# Antibody variants against a DNA methyltransferase domain

An asparagine on a helix near the target's N-terminus gave this site its character: in the starting model, light-chain loops gathered around it and hydrogen-bonded to it through their backbone. The target was a methylated-DNA-[protein]-cysteine S-methyltransferase, DNA-binding domain protein, and the binder was an antibody Fv. All structures and binding outcomes here were predicted by computer, and none was measured.

Target sequence: MNKVLNEKLINQILSVVACIPVGKVATYGQIAQLIGRERNARLVGRVLSQAELYGKFPCHRVVNSAGRLAPAWEEQRHLLWAEGVTFKTNGCVDLKKHQWKPTDISKV

Starting Fv: VH: EVTLKESGPALVKPTQTLTLTCTFSGFEDNGPIEEMGWIRQPPGKALEWLANINGDNTKYYNPSLKNRLTISKDTSKNQVVLTMTNMDPVDTATYYCARTILLFIIVWGQGTMVTVSS VL: DIQMTQSPSSLSASVGDRVTITCLASEDFGYTPAWYQQKPGKAPKLLIYAHNNLLSGVPSRFSGSGSGTDYTLTISSLQPEDFATYYCQQYDLLSLTFGGGTKVEIK

Co-folded model of the target and the binder:
Amino acid sequence: MNKVLNEKLINQILSVVACIPVGKVATYGQIAQLIGRERNARLVGRVLSQAELYGKFPCHRVVNSAGRLAPAWEEQRHLLWAEGVTFKTNGCVDLKKHQWKPTDISKV
Amino acid sequence: EVTLKESGPALVKPTQTLTLTCTFSGFEDNGPIEEMGWIRQPPGKALEWLANINGDNTKYYNPSLKNRLTISKDTSKNQVVLTMTNMDPVDTATYYCARTILLFIIVWGQGTMVTVSS
Amino acid sequence: DIQMTQSPSSLSASVGDRVTITCLASEDFGYTPAWYQQKPGKAPKLLIYAHNNLLSGVPSRFSGSGSGTDYTLTISSLQPEDFATYYCQQYDLLSLTFGGGTKVEIK
């Protein structure tokens, strides 16, 4: 029961996460919106905490709505910094500069 | 506007390695193209996905062909390269380069016919 | 081992006919399909993404619908330029899968 829903959700979330470019970040809410689950940003975080069971994914490129990094993940900042991501004085990613803006397919 | 052009050998002998290069031109709003892939189509048959590569060089392969495929990208040359080892006559197909966004194929190359025969 | 079954594999129809093509996934992947049109000797082109969104420039006679494992492409009034092969496409953990195609032929 939960396994089927988890696999569906995992496929949706990790496939979008894998598309985040080097040097860009996405918010949990942004990923939720892209998979049609706008109000389920916490669900995205839960899937990402288990992502390594399914492969290597750029989960370090996912931050909260303020650009804040995961609290228990010291290496995340270093990974983003190595990709050229810059931070505000409060330690959050500068989202104006680095937030991923995927190409709108409707306009291609 | 993005355009894609495949180049590589049109004739390959069985057991040889195929190398295809896709050169892309044009620009999208998000800067250089980040997601690229390859699809093939044997004559008269359905489309078959081969591989994709994204901006961080994460690579995804068709599981049935994984051991024969390598995809790479050279962003400085606007190129994506596919190699496929141990070619066999059943691999005769048109090979398409593709630009993907969120794994939807939004731009297809015109395709290149690869024939595998002795 | 998730499969995409596209039906019918071929059909014959007249100009003006309503045509419906189905794409059935063996499991719910949690992602909605794209639809591609391919004319003989040409590369495919995207018609519909995320099951019901028409790409710019695609005629409004094309529509997509469905949910779960069952998705359809409908052409409300077939035109001469619509005789082609149509493919659905989904993905499973970054592995792209196409349906077997539906060839739409002139009756």
């Amino acid at each position: 029961m939960n396994k089927v829903l988890n696999e569906k959700l995992i496929n949706q979330i990790l496939s979008v996460v894998a598309c985040i470019p080097v040097g860009k970040v996405a918010t949990y809410g942004q990923i939720a919106q892209l998979i049609g689950r706008e109000r389920n940003a916490r669900l995205v975080g839960r899937v990402l905490s288990q992502a390594e069971l399914y492969g290597k994914f750029p989960c370090h490129r996912v931050v909260n709505s303020a650009g804040r990094l995961a609290p228990a993940w010291e290496e995340q900042r270093h990974l983003l910094w190595a990709e050229g991501v810059t931070f505000k004085t409060n330690g959050c990613v500068d989202l104006k500069k680095h937030q991923w803006k995927p190409t709108d397919i409707s306009k291609v | 506007e993005v355009t894609l052009k495949e180049s590589g050998p049109a004739l390959v002998k069985p057991t040889q390695t195929l190398t295809l290069t896709c050169t892309f031109s044009g620009f999208e709003d998000n800067g250089p193209i980040e997601e690229m892939g390859w699809i093939r189509q044997p004559p008269g048959k359905a489309l078959e996905w081969l591989a994709n590569i994204n901006g961080d060089n994460t690579k995804y392969y068709n599981p049935s062909l994984k051991n024969r495929l390598t995809i790479s990208k050279d962003t400085s040359k606007n190129q994506v390269v596919l190699t496929m080892t141990n070619m066999d006559p059943v691999d005769t197909a048109t090979y398409y380069c593709a630009r993907t966004i969120l794994l939807f194929i939004i731009v297809w190359g015109q395709g290149t016919m690869v024939t595998v025969s002795s | 081992d998730i499969q995409m079954t596209q039906s019918p594999s071929s059909l014959s129809a007249s100009v003006g006919d309503r045509v419906t093509i189905t794409c059935l996934a063996s499991e719910d992947f949690g992602y909605t399909p794209a639809w591609y049109q391919q004319k003989p000797g040409k590369a495919p082109k995207l018609l519909i993404y995320a099951h019901n969104n028409l790409l710019s420039g695609v005629p409004s006679r094309f529509s997509g619908s469905g949910s779960g494992t069952d998705y359809t492409l409908t052409i409300s009034s077939l035109q001469p330029e619509d005789f082609a092969t149509y493919y659905c496409q989904q993905y499973d953990l970054l592995s792209l899968t196409f349906g077997g195609g539906t060839k739409v032929e002139i009756k």

Numbering runs sequentially along each chain and follows no antibody scheme. The asparagine was target N11, with E7, K8, Q12 and S15 nearby on its helix. The heavy chain lay over target C19, P21, R61 and W100, and both chains met at target I105, near the C-terminus. Each design was made from, and compared with, the best one so far, called the template.

## CDR-H1 and the loops along the N11 helix

The first design, heavy-chain N30→P, underperformed in silico. The CDR-H1 asparagine had hydrogen-bonded to the backbone of target K101, and the variant could not be placed reliably. Proline has no hydrogen-bond donor and restricts its own backbone, either of which may have hurt.

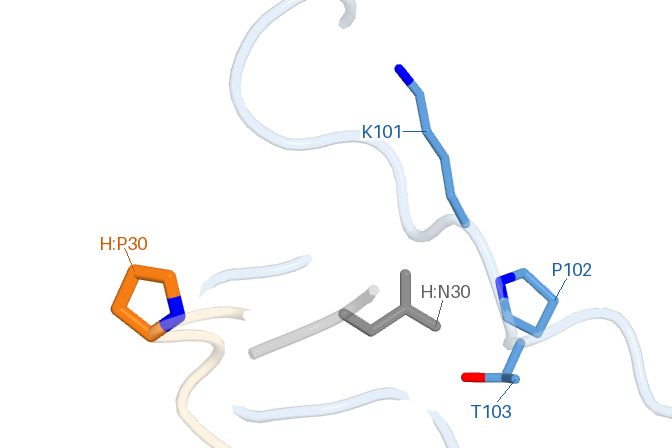
Heavy-chain N30→P laid onto the template's pose near target K101, P102 and T103, with the old side chain gray, the new one orange and target residues blue. Throughout, dashed lines are the polar contacts of just the one model drawn; the description keeps to bonds found in a majority of the models.

Light-chain L93→Y came out behind in the prediction. This CDR-L3 leucine had rested against target N11 while its backbone hydrogen-bonded to the same residue. The tyrosine variant's binding geometry was uncertain, but a long, rigid ring may have been a poor match for a space that suited leucine.

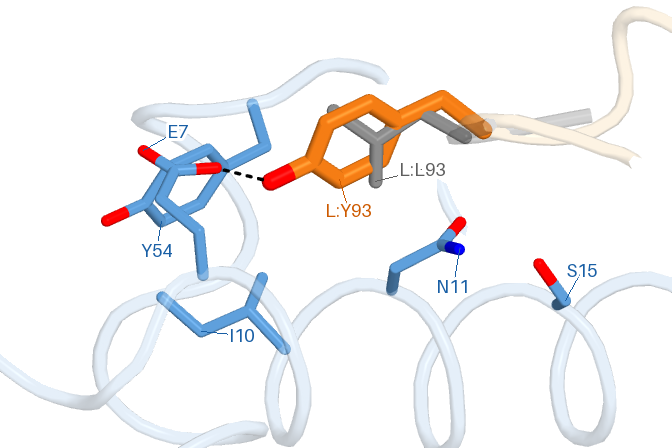
Light-chain L93→Y among target E7, I10, N11, S15 and Y54.

In the same loop, light-chain Y91→T was predicted to destabilize the complex. The tyrosine had lain against target N11 and S15 and made a backbone hydrogen bond to N11. Without a dependable model of the variant, the effect of removing the ring could not be separated from that of introducing a β-branched side chain.

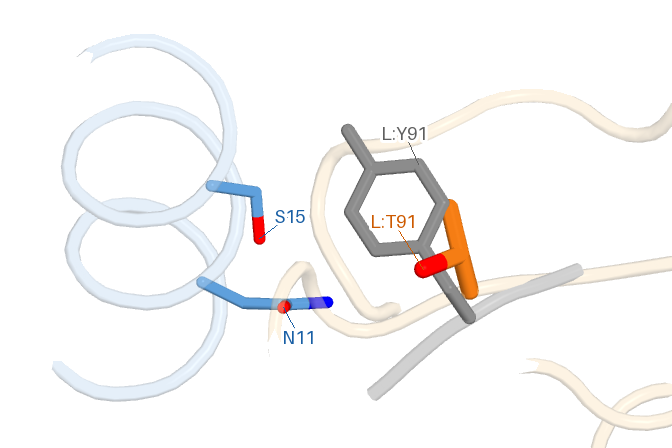
Light-chain Y91→T overlaid on the template's pose beside target N11 and S15.

The paired substitutions heavy-chain L103→R / light-chain D28→W underperformed in silico. The leucine had only grazed target S15 and C19, whereas the aspartate had sat against target K8 in a salt bridge. Tryptophan cannot supply that charge, and arginine brought a new charge into a hydrophobic loop. No convincing pose emerged, and neither substitution could be blamed individually.

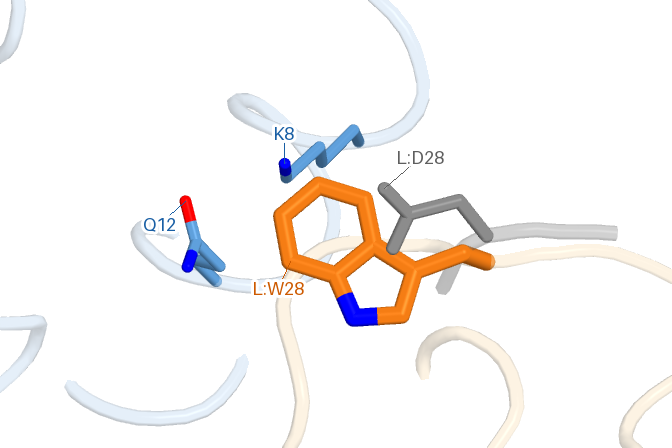
Light-chain D28→W superimposed on the template's pose, with target K8 and Q12.

Light-chain D92→Y came out ahead in the prediction and became the template. The aspartate had hardly reached target N11; the tyrosine lay against it and hydrogen-bonded to target E7. A close approach between light-chain E27 and target E7, both negative, also disappeared. Replacing an acid with a neutral hydrogen-bond donor plausibly suited this acidic spot, with the ring adding contact surface.

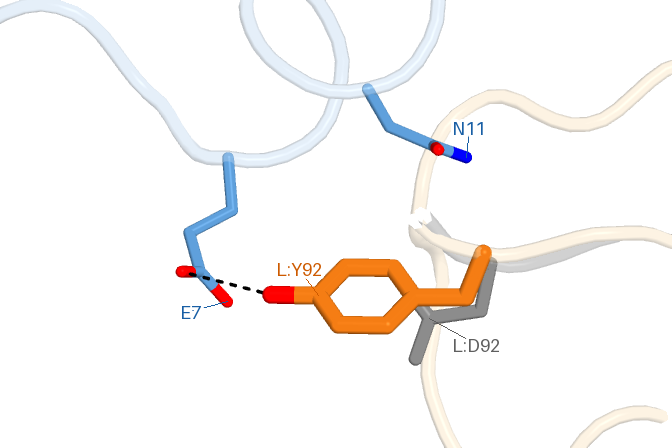
Light-chain D92→Y with target E7 and N11.

## The C19 patch, the C-terminal segment and R61

With heavy-chain L102→V, the design fell far behind in the prediction. The CDR-H3 leucine had nestled against target C19 and W100. Valine is also hydrophobic, but it is shorter and branches closer to the backbone, so it probably could not reach as far into this patch. The variant's placement was too uncertain to confirm that.

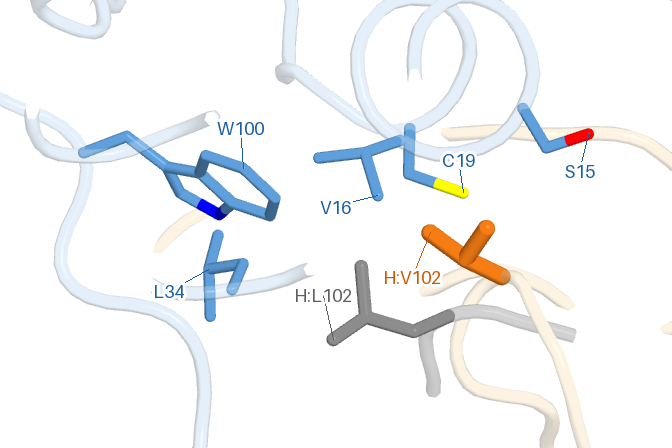
Heavy-chain L102→V laid onto the template's pose among target S15, V16, C19, L34 and W100.

Heavy-chain E34→H underperformed in silico. The glutamate had leaned on target P21, while the histidine made no lasting contact with the target. A new contact between light-chain L94 and target F57 was not enough to compensate. Glutamate's flexible methylene groups may have fitted against the proline more readily than an imidazole could.

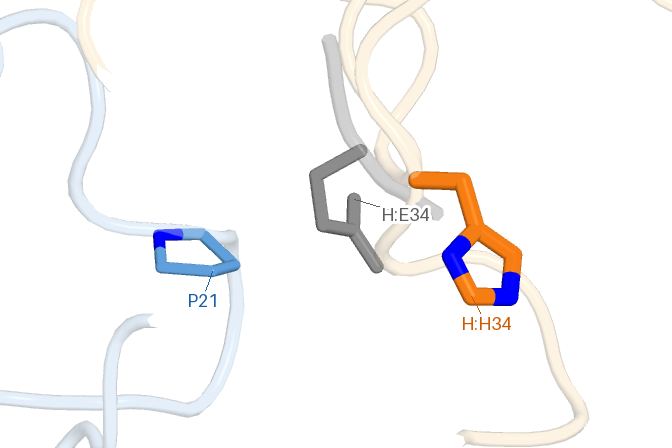
Heavy-chain E34→H beside target P21.

The framework substitution light-chain Y49→L was predicted to destabilize the complex severely. Tyrosine had both covered target I105 and hydrogen-bonded to the backbone of target S106. The variant gave no trustworthy pose, but leucine lacks the flat ring and the hydroxyl, suggesting that hydrophobicity alone was insufficient here.

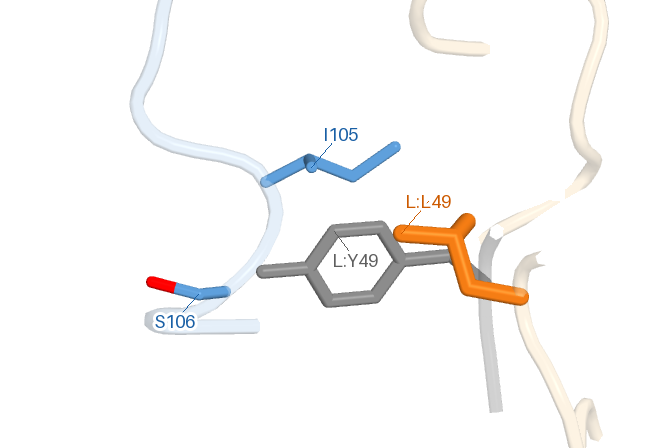
Light-chain Y49→L with target I105 and S106.

Back in CDR-H1, heavy-chain G31→D outperformed the template in silico and was carried forward. Glycine had made no consistent target contact, and aspartate added a hydrogen bond to target T103. A short carboxylate is a natural acceptor beside a threonine, and this new link likely accounted for the gain.

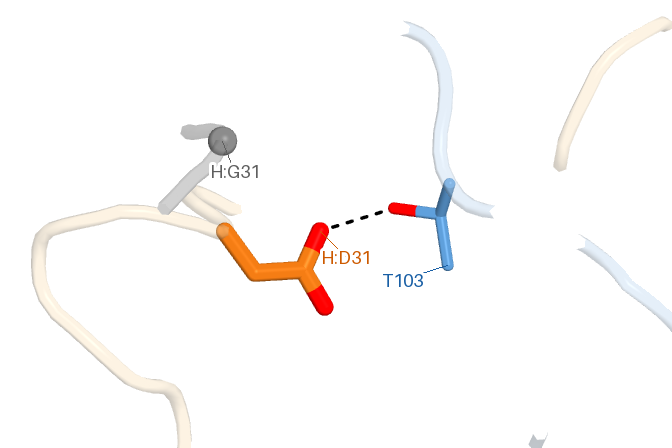
Heavy-chain G31→D next to target T103.

Heavy-chain D56→W came out far behind in the prediction. The CDR-H2 aspartate had lain against target R61 and formed a salt bridge with it. The tryptophan variant could not be positioned with confidence; it presumably suffered from losing the charge pair, from the indole's bulk, or from both.

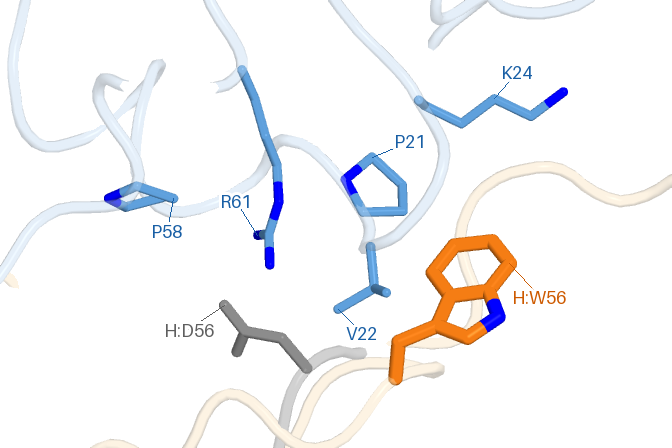
Heavy-chain D56→W among target P21, V22, K24, P58 and R61.

In CDR-L2, light-chain L55→W underperformed by a wide margin in silico. The leucine had touched target I105, which was also surrounded by light-chain Y49 and hydrophobic side chains from heavy-chain CDR-H3. There was probably little room for tryptophan in that cluster, although no reliable structure was available to show a clash.

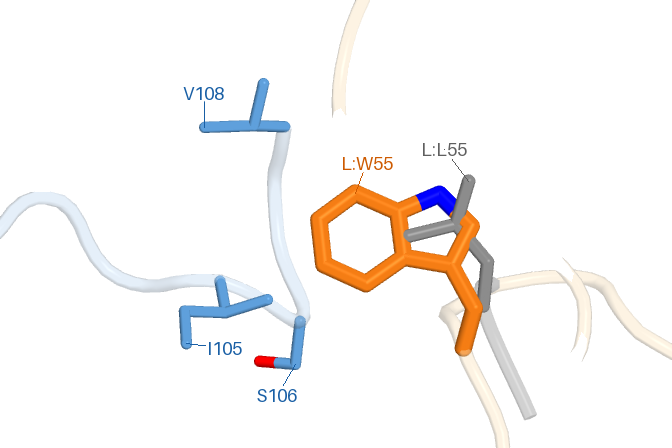
Light-chain L55→W near target I105, S106 and V108.

## Around N11, Q12 and S15

Together, light-chain Y91→S / S95→L were predicted to stabilize the complex, and both entered the template. Serine 91 kept the backbone hydrogen bond to target N11 but gave up the tyrosine's packing against target N11 and S15. Position 95 had no persistent target contact before or after. The contacts therefore did not explain the gain, and neither substitution could take the credit alone. The ring was evidently dispensable in this setting, so the earlier threonine result may have reflected its branching or its different neighbors.

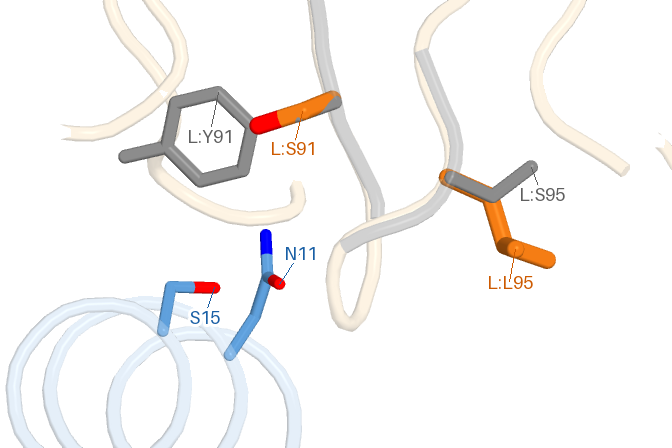
Light-chain Y91→S / S95→L with target N11 and S15.

Light-chain L93→T left the design far behind in the prediction. In this template the leucine lay against target Y54, still with its backbone bonded to target N11. The threonine variant found no well-defined pose. A shorter, more polar side chain would be expected to serve that aromatic neighbor poorly.

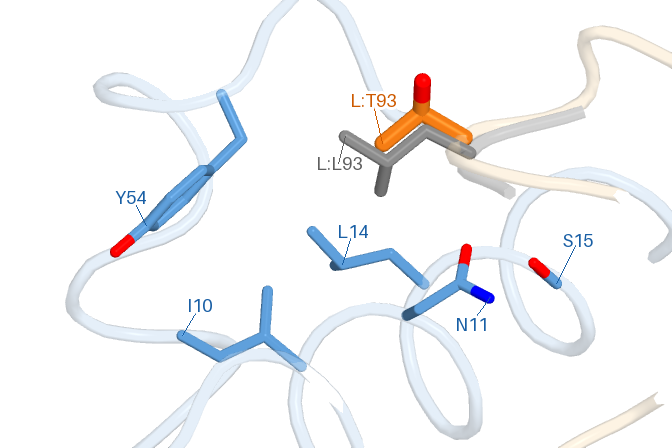
Light-chain L93→T among target I10, N11, L14, S15 and Y54.

In CDR-L1, light-chain T32→V outperformed the template in silico and replaced it. Threonine had made no regular target contact, and valine only brushed target Q12. The larger changes were nearby: light-chain F29 now met target K8, and light-chain Y31 settled against target Q12 with a backbone hydrogen bond. Exchanging a hydroxyl for a methyl group seemed to help indirectly, by changing how the loop sat on the helix.

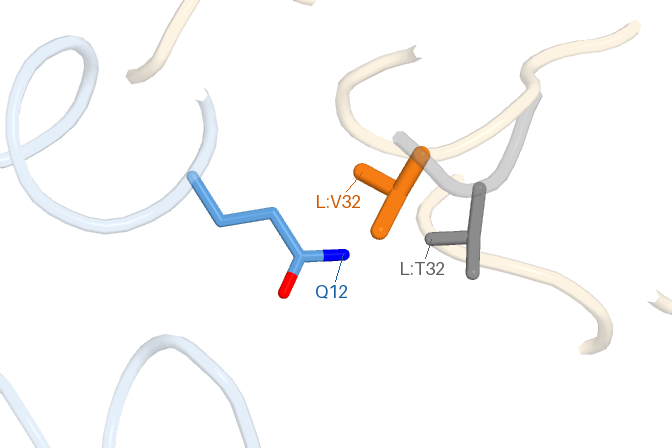
Light-chain T32→V beside target Q12.

Light-chain L93→V was predicted to destabilize the complex markedly. The backbone bond to target N11 survived, but valine touched target F57 in place of leucine's partners, L14 and Y54. Light-chain F29 lost target K8 and light-chain Y31 lost target Q12, although light-chain D28 gained packing against K8. Since hydrophobic valine also did poorly, polarity was unlikely to be threonine's whole problem. Taken with tyrosine, these variants pointed to a preference for leucine's particular length and shape.

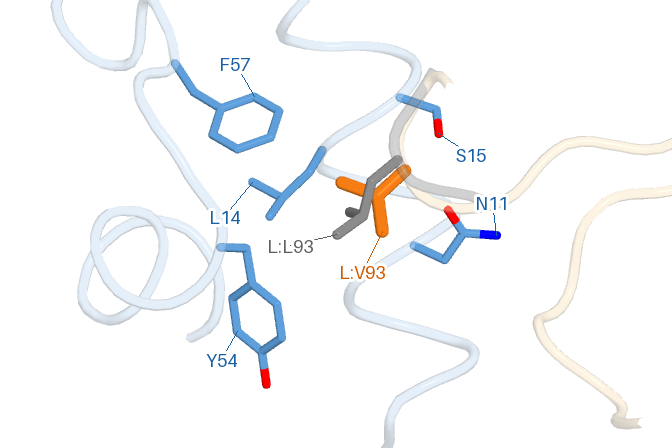
Light-chain L93→V with target N11, L14, S15, Y54 and F57.

Heavy-chain L103→R, this time alone, came out far behind in the prediction. Leucine had merely skimmed target S15, and arginine found no stable partner. Heavy-chain L102 lost its contact with target V16, light-chain F29 lost target K8, and the backbone bond to target Q12 shifted from light-chain Y31 to G30. The long, charged side chain may have disturbed the seating of both loops. It could also have contributed to the earlier paired result, leaving the effect of light-chain D28→W unresolved.

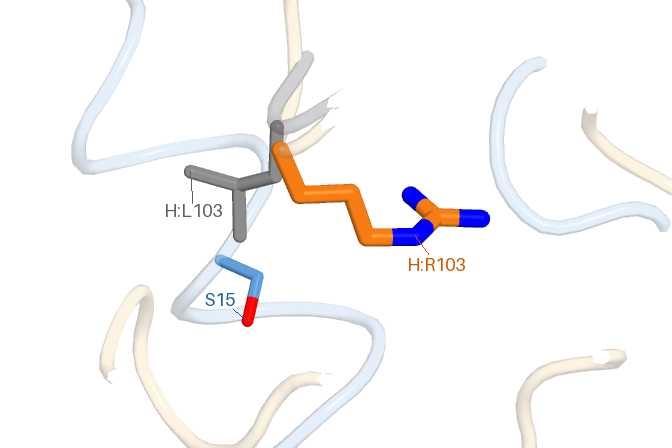
Heavy-chain L103→R near target S15.

## Light-chain CDR-L2 and CDR-L1

Light-chain S56→N came out about level in the prediction, and the template kept its serine. That residue had made glancing contact with target S106 and V108, while asparagine grazed only S106. Light-chain Y31 picked up a contact with target V16, to no evident benefit. This peripheral position appeared to accept either small polar residue.

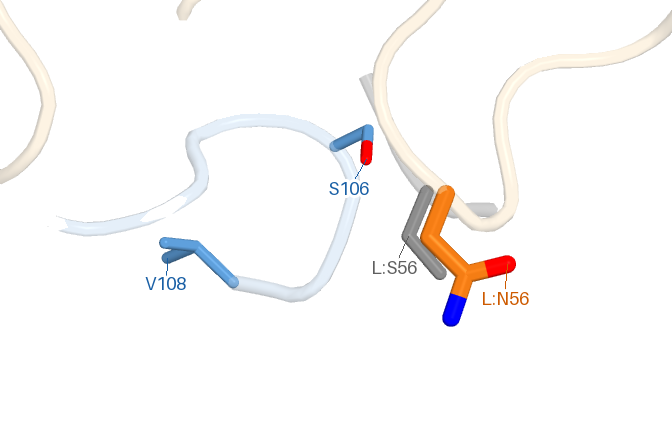
Light-chain S56→N with target S106 and V108.

Light-chain Y31→H underperformed in silico. Tyrosine had spread across target Q12 and S15, with a backbone hydrogen bond to Q12; histidine made only faint contact with target N11. Light-chain G30 took over the bond to Q12, but packing was lost between heavy-chain L102 and target V16, light-chain F29 and target K8, and light-chain L94 and target S15. The smaller, more polar ring probably covered the helix less well and loosened the surrounding fit.

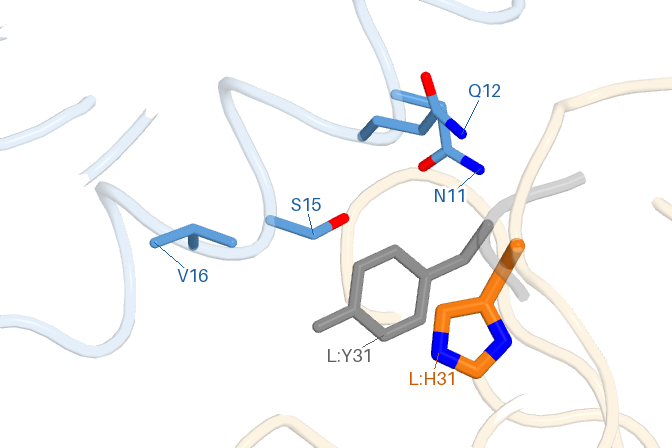
Light-chain Y31→H among target N11, Q12, S15 and V16.

## The whole interface

The best design overall carried heavy-chain G31→D and light-chain T32→V / Y91→S / D92→Y / S95→L. It came out far ahead of the starting Fv in the prediction, and its interface was modelled with confidence.

Final Fv: VH: EVTLKESGPALVKPTQTLTLTCTFSGFEDNDPIEEMGWIRQPPGKALEWLANINGDNTKYYNPSLKNRLTISKDTSKNQVVLTMTNMDPVDTATYYCARTILLFIIVWGQGTMVTVSS VL: DIQMTQSPSSLSASVGDRVTITCLASEDFGYVPAWYQQKPGKAPKLLIYAHNNLLSGVPSRFSGSGSGTDYTLTISSLQPEDFATYYCQQSYLLLLTFGGGTKVEIK

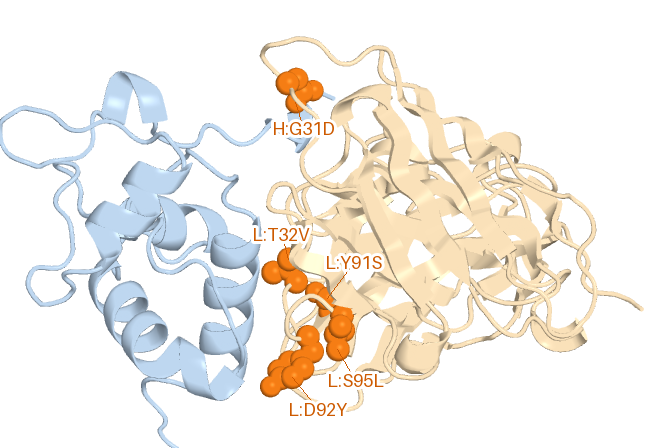
The whole final complex, with the target pale blue, the binder pale orange and side chains that differ from the start as orange spheres.

Along the target's N11 helix, the predictions favored backbone hydrogen bonds, from light-chain 29, 91 and 93 to N11 and from light-chain 31 to Q12, supported by well-fitted side chains. These were light-chain Y92 against target E7 and N11, light-chain Y31 across target Q12 and S15, and light-chain L93 reaching target L14 and Y54. Light-chain V32 was preferred despite little direct contact, as was the light-chain S91 and L95 pair.

On the hydrophobic surfaces, they favored leucine at heavy-chain 102 against target V16, C19 and W100, with light-chain Y49 and L55 joining heavy-chain I101, F104 and I106 around target I105. Acidic residues suited the surrounding positions: heavy-chain D56 for target R61, heavy-chain D31 for target T103 and heavy-chain E34 for target P21. Light-chain D28 kept its salt bridge to target K8, though it was never varied alone.

The predictions argued against shortening the leucines at light-chain 93 and heavy-chain 102, placing large rings at light-chain 55 or 93 or heavy-chain 56, and trading the tyrosines at light-chain 31 and 49 for smaller residues. They also disfavored proline at heavy-chain 30, threonine at light-chain 91, an acid at light-chain 92 near target E7, and arginine at heavy-chain 103, where a residue that scarcely met the target still seemed to support those that did.